Side-chain swaps in a minibinder against a Sphingomonadaceae ANTAR domain-containing protein

The surface covered by the starting binder lies mainly near the C-terminus of the target, an ANTAR domain-containing protein from Sphingomonadaceae. There, a helix and the short tail after it present small and nonpolar side chains flanked by aspartates and arginines. The binder is a 73-residue miniprotein with three helices. All structures and effects on binding described here are computed, so they are plausible estimates and not measurements.

Target sequence: MVQKRAVGGTLGSVREELAARIGMLDACIGLKRPDDLAREIDAIRDLANRNGMRPAVTVAQALEMALARGERGPLIHGWLAILRDAIGSERHDDAACDTFRAACAVRMFG

Starting binder sequence: SREQLRRNVRADVPALPEILAAGDVDALRALTVEVMRRDGFDMGSPEAQAIAERRFRAALAVQRRVQRRLRRQ

This is the structural model for those sequences.
Amino acid sequence: MVQKRAVGGTLGSVREELAARIGMLDACIGLKRPDDLAREIDAIRDLANRNGMRPAVTVAQALEMALARGERGPLIHGWLAILRDAIGSERHDDAACDTFRAACAVRMFG
Amino acid sequence: SREQLRRNVRADVPALPEILAAGDVDALRALTVEVMRRDGFDMGSPEAQAIAERRFRAALAVQRRVQRRLRRQ
Repeated sequence: MVQKRAVGGTLGSVREELAARIGMLDACIGLKRPDDLAREIDAIRDLANRNGMRPAVTVAQALEMALARGERGPLIHGWLAILRDAIGSERHDDAACDTFRAACAVRMFG
Repeated sequence: SREQLRRNVRADVPALPEILAAGDVDALRALTVEVMRRDGFDMGSPEAQAIAERRFRAALAVQRRVQRRLRRQ
């Protein structure tokens, strides 16, 4: 059995790092400017992308769009909950991504 | 628990995978409104109803993509 290597550790290690970052953002939403929050979400998107975590990339991209459109701080808790679920997704195929895309769509437009 | 962690989309919209797979348009609209209500929108207002329609149309586009994929399998 060929073991998968990932930068900075296993996929489980990457998930733990991303969950920790999401937890910090969740705790600090009222303290961050939208631009600072968007920068942190993009860092999460990039790490998820480099590790093949396609549902997380889907949600992070949608959240970046929502932030660019003026999504309010209190509503970001719901977005971070979706992102946390996406980080934990066992599937990374198109069907999984579409499920998360729909979850984002019901929150996207104002 | 482990069961909670196995879902693609958890506590916020747990019914969504089944709604998408069934192509249930009415359920998708109802879910859209439900999410907005939980987020504090006054769903009796015309402004919130207009937002719900836009969000529902975006979600419907995704549901139609899912349905097309299922027909190809």

Variant 1. The swap L20N, in binder helix 1, is predicted to be damaging relative to the starting design. Leu20 rests against target Thr99 and Ala102, whereas Asn20 only grazes Ala102. Elsewhere, binder Val35 loses target Val106 and Arg107, and helix 3 both gains and loses contacts. A shorter, polar amide probably covers the methyl groups of this patch less well than leucine does, and Leu20 is kept.

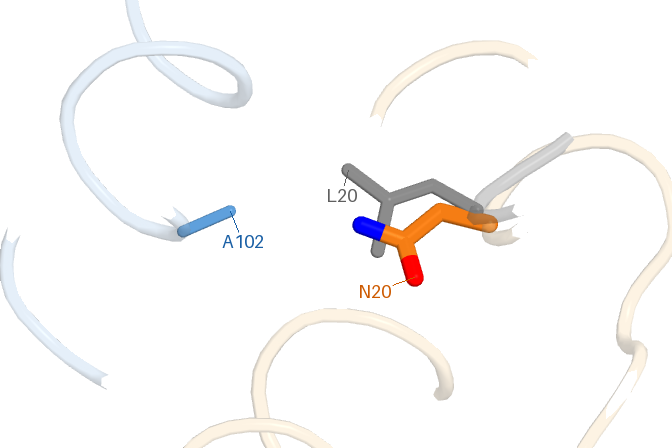
L20N beside target Ala102, with the old binder laid onto the new pose, the old side chain in gray, the new one in orange and the target residue in blue. Dashes in these pictures mark polar contacts in a single prediction; the discussion ignores those that don't recur across predictions.

Variant 2. R65Y, in helix 3, is tolerated, with about the same predicted binding. Binder Arg65 forms a salt bridge with target Asp98 but also sits near the like charge of target Arg101. Tyr65 simply lies against Asp98, so the loss of an attraction may be offset by the loss of a repulsion. The starting design remains the best design so far.

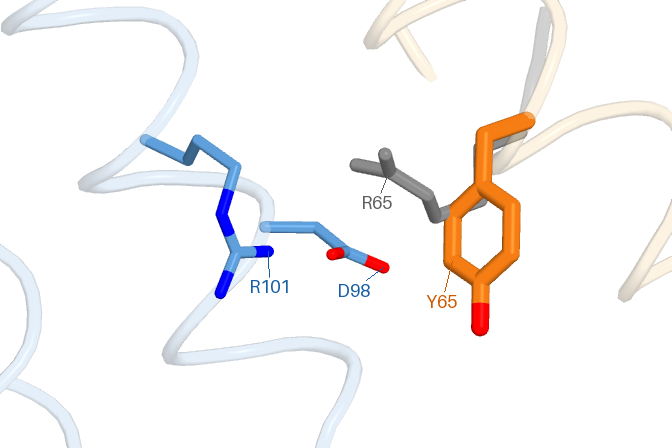
R65Y with target Asp98 and Arg101.

Variant 3. With N8D, in helix 1, predicted binding is stronger. Asn8 packs against target Phe100, while Asp8 has only glancing contact with target Asp85, Gly88, Glu90 and Phe100. Binder Val13 gains target Arg107, binder Arg55 gains target Ala105 and Met108, and binder Ile51 leaves target Gly110. The new carboxylate's own contacts do not explain the gain, which may come from the added packing elsewhere. N8D is carried forward.

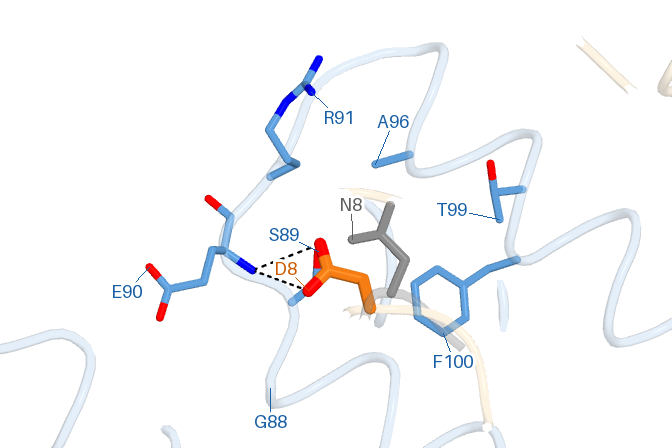
N8D with target Gly88, Glu90, Phe100 and nearby residues.

Variant 4. R69K, in helix 3, is inferior by the score to the N8D design. Arg69 leans on target Asp94 and pairs with target Asp98. Lys69 keeps the salt bridge, but loses Asp94 and comes near the positive charge of target Arg101. The pose also shifts, and binder Arg65 loses its own bridge to Asp98. The cost may reflect this wider rearrangement more than lysine itself, and the swap is dropped.

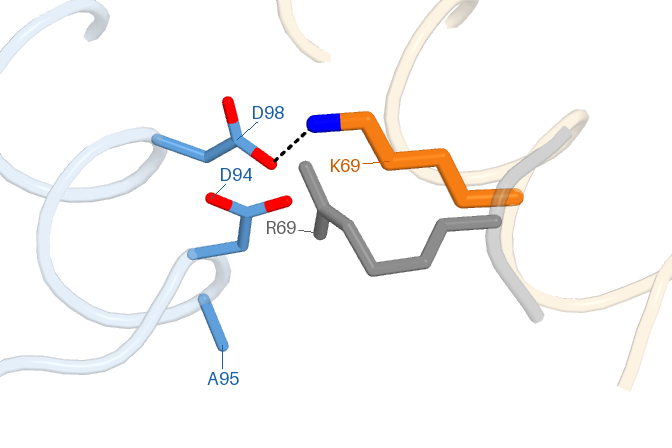
R69K with target Asp94, Ala95 and Asp98.

Variant 5. Predicted binding is much weaker with V35W, in helix 2. Val35 contacts target Arg107, and Trp35 reaches both Val106 and Arg107. Binder Leu16 gains target Thr99, but binder Arg55 loses its hydrogen bond to the Val106 backbone and binder Val13 parts from Arg107. The indole ring may be too bulky for this site even though it touches more of the target. Val35 stays.

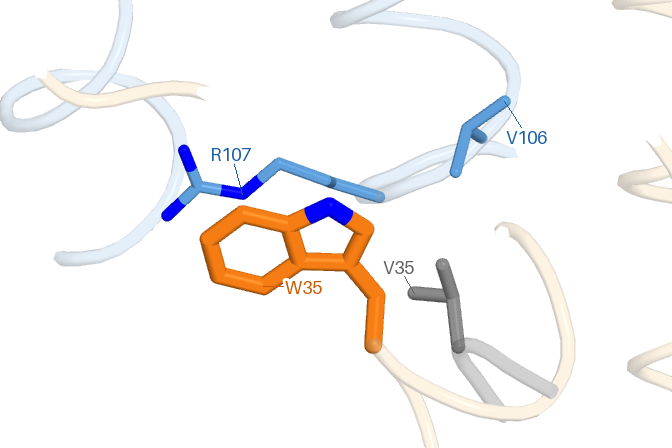
V35W with target Val106 and Arg107.

Variant 6. A59S, in helix 3, is predicted to be highly damaging. Ala59 lightly touches target Ala105 and Val106, and Ser59 adds only a faint contact with target Ala102, while binder Val13 loses target Arg107. These small changes do not account for so large an effect. One possibility is that the hydroxyl sits in nonpolar surroundings without a hydrogen-bond partner. Ala59 is retained.

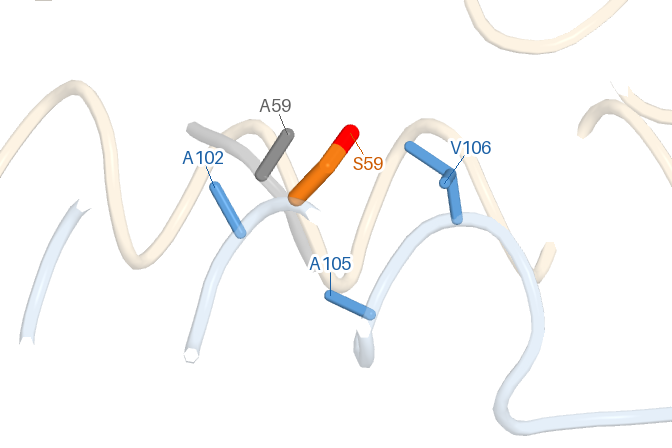
A59S with target Ala102, Ala105 and Val106.

Variant 7. V62R, also in helix 3, is far inferior by the score and is discarded. Val62 nestles against target Asp98, Arg101 and Ala102. The variant cannot be placed on the target with confidence, so its contacts are unknown. A long, charged side chain plausibly fits poorly in a space suited to valine, particularly beside the positive Arg101.

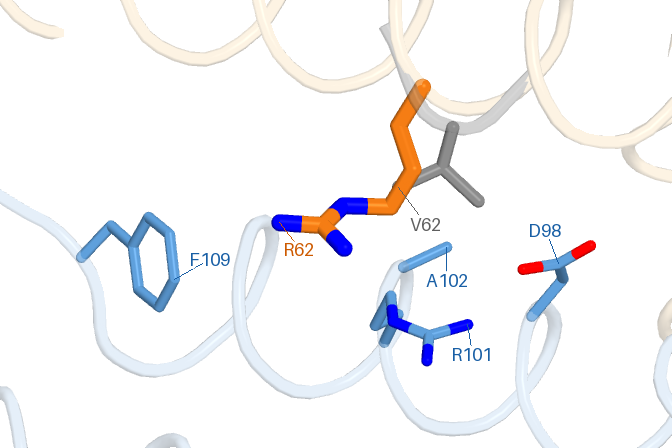
V62R laid onto the earlier design's pose, with target Asp98, Arg101, Ala102 and Phe109.

Variant 8. P17A, in helix 1, is predicted to be advantageous. Pro17 sits against target Thr99, which Ala17 only brushes. The pose shifts, and binder Arg2 gains a salt bridge and a backbone hydrogen bond with target Asp26, along with packing against target His77. Binder Val13 loses target Arg107, and binder Arg55 loses target Ala105 and its hydrogen bond to Val106, so those contacts appear dispensable. Proline lacks the backbone amide hydrogen that a regular helix uses, and replacing it may let helix 1 settle better along the target. The design with N8D and P17A becomes the best design so far.

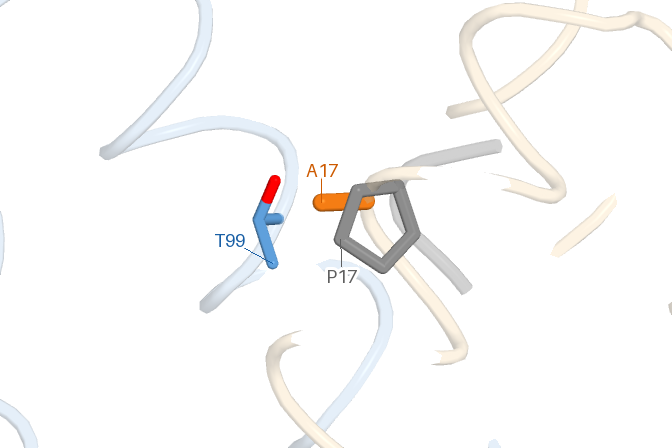
P17A with target Thr99.

Variant 9. L5Q, early in helix 1, leaves predicted binding essentially unchanged. In the current pose Leu5 contacts target His77, Gly78, Ala81 and Arg107, of which Gln5 keeps only Gly78. Binder Arg6 and Leu16 lose target Ala81 and Val106, respectively, while binder Val62 gains target Ala102. Leucine's broad contact seems to contribute less than its extent suggests. The swap is not adopted.

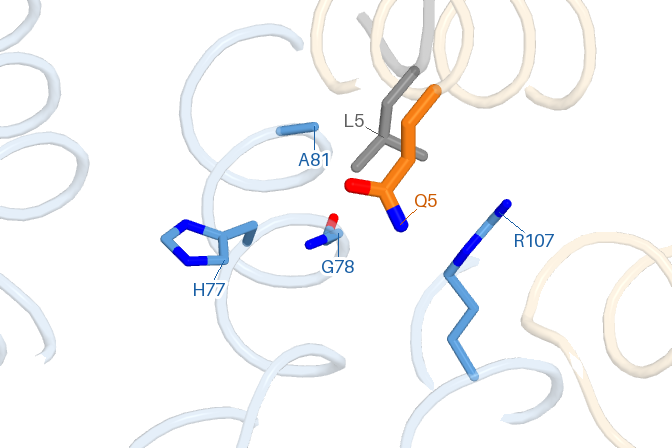
L5Q with target His77, Gly78, Ala81 and Arg107.

Variant 10. R69Y, near the end of helix 3, is predicted to be tolerated. Arg69 touches target Asp94 and bridges to target Asp98, whereas Tyr69 has no consistent partner on the target. The salt bridge therefore seems unnecessary in this design, perhaps because water competes well with ion pairs at the edge of an interface. With no gain from the swap, Arg69 stays.

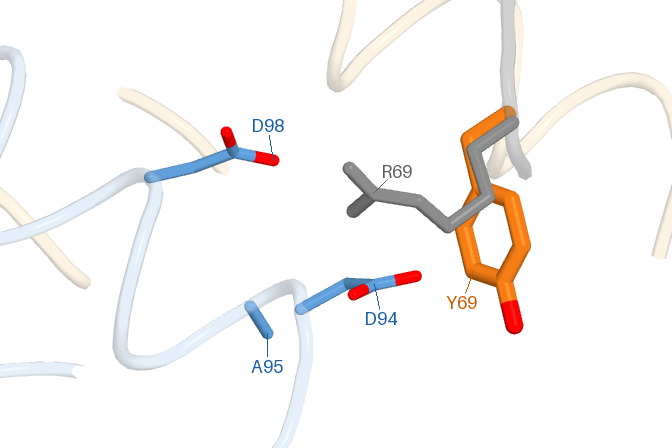
R69Y with target Asp94, Ala95 and Asp98.

Variant 11. R65Q is about level by the score with the best design so far. The shorter, neutral Gln65 makes no lasting target contact, giving up both arginine's bridge to target Asp98 and its closeness to target Arg101. As in variant 2, the two electrostatic changes may roughly cancel. The swap is not carried forward.

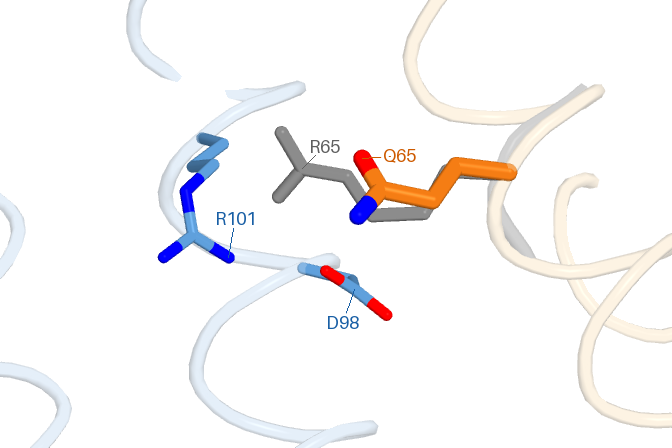
R65Q with target Asp98 and Arg101.

Variant 12. Predicted binding is weaker with R38E, in helix 2. Arg38 lies near target Arg107, so reversing its charge might seem helpful, but Glu38 forms no salt bridge or other stable target contact. Binder Arg2 loses its hydrogen bond to the target Asp26 backbone and binder Leu16 loses target Val106, although binder Arg55 regains its bond to the Val106 backbone. The contacts give no clear cause, and the effect may be indirect. Arg38 is kept.

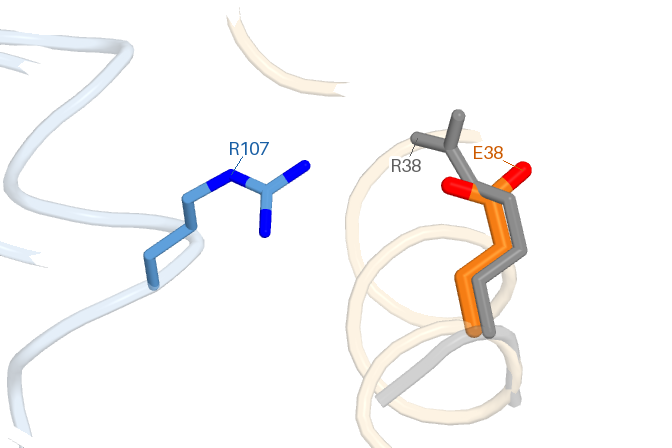
R38E with target Arg107.

Variant 13. R65Y, now made alongside N8D and P17A, is again predicted to be tolerated. Tyr65 rests on target Asp98, replacing arginine's salt bridge there and removing the like charge near target Arg101. Binder Arg6 also loses target Ala81. Position 65 appears permissive in both backgrounds, and the best design so far is unchanged.

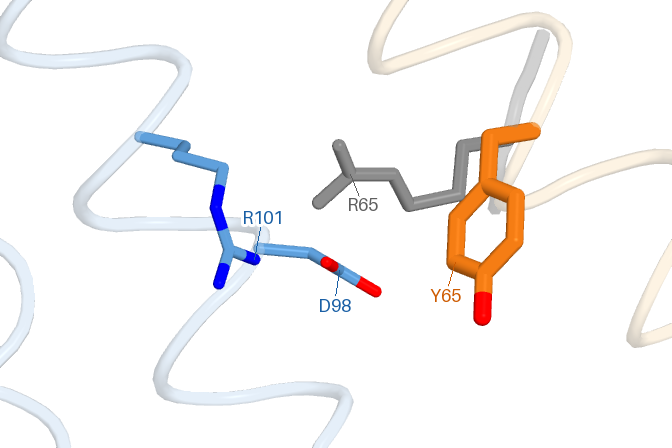
R65Y with target Asp98 and Arg101.

Variant 14. L5V, in helix 1, makes little difference to predicted binding. The shorter Val5 only skims target His77, Gly78 and Ala81 and no longer reaches target Arg107. Binder Arg6 and Leu16 lose the same contacts as in variant 9, while binder Thr32 gains target Val106 and binder Asp39 and Phe41 gain target Leu75. Together with L5Q, this suggests that position 5 does not depend on leucine. The swap is left out.

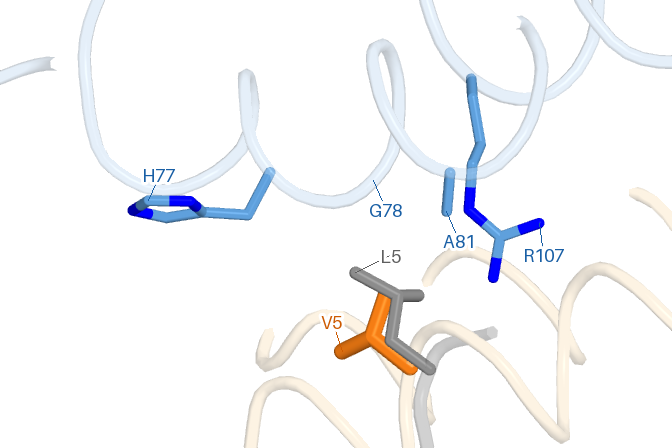
L5V with target His77, Gly78, Ala81 and Arg107.

Variant 15. R69K, repeated on the design that includes P17A, is predicted to be tolerated. Lys69 loses arginine's contact with target Asp94 but keeps the bridge to target Asp98. Unlike in variant 4, the pose holds, the lysine avoids target Arg101, and binder Arg65 keeps its salt bridge. The effect of this swap thus seems to depend on the rest of the design. Arg69 remains.

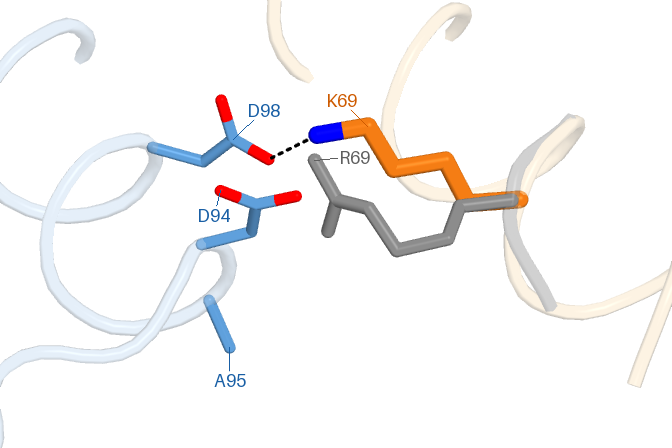
R69K with target Asp94, Ala95 and Asp98.

Variant 16. A58T, in helix 3, is roughly neutral by the score. Ala58 scarcely reaches target Ala105, whereas Thr58 packs against both Ala105 and target Phe109, and binder Arg54 gains target Gly110. The extra contact may be offset by threonine's poorer fit to a helical backbone. The swap is not adopted.

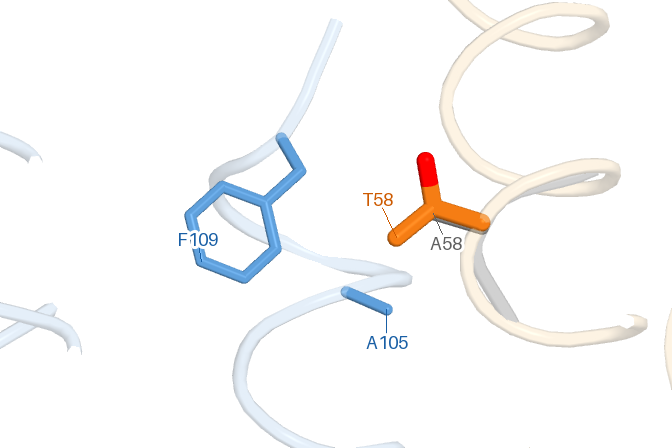
A58T with target Ala105 and Phe109.

The best design overall carries N8D and P17A. Its predicted binding is much stronger than that of the starting design, and its interface is modelled with confidence.

Final binder sequence: SREQLRRDVRADVPALAEILAAGDVDALRALTVEVMRRDGFDMGSPEAQAIAERRFRAALAVQRRVQRRLRRQ

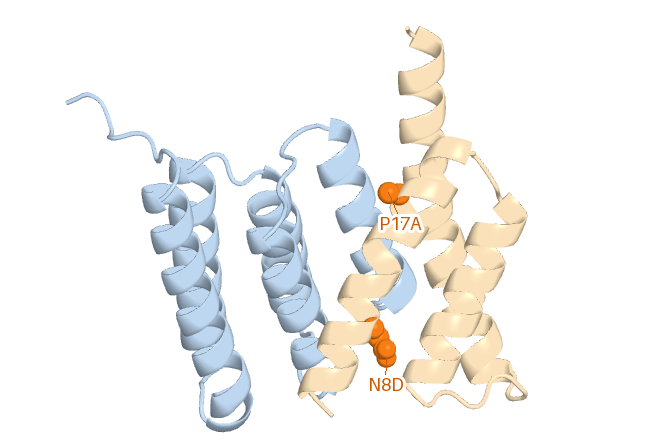
The final complex, with the target in pale blue, the binder in pale orange and the side chains changed by N8D and P17A as orange spheres.

Against this target, the predictions favor nonpolar side chains of modest size along the helix from target Asp98 to Arg107. Binder Val13, Leu16, Leu20, Val35, Val62 and Val66 cover this stretch, and the swaps support keeping leucine at 20, valine at 35 and 62, and alanine at nearby 59. Around this core, binder Asp12 and Asp39 pair with target Arg107, binder Arg55 hydrogen-bonds to its backbone, and binder Arg2 and Arg10 bridge to target Asp26 and Asp85, although no swap tests these binder positions. In helix 1 the predictions prefer aspartate at 8 and alanine over proline at 17, apparently through contacts made elsewhere.

Binder positions 5, 58 and 65 accept the alternatives tried without predicted gain, as does 69 once Ala17 is present. The changes the predictions advise against are polar groups at 20 or 59, a bulky ring at 35, a long charged side chain at 62, and charge reversal at 38, however inviting the neighboring target Arg107 makes it look.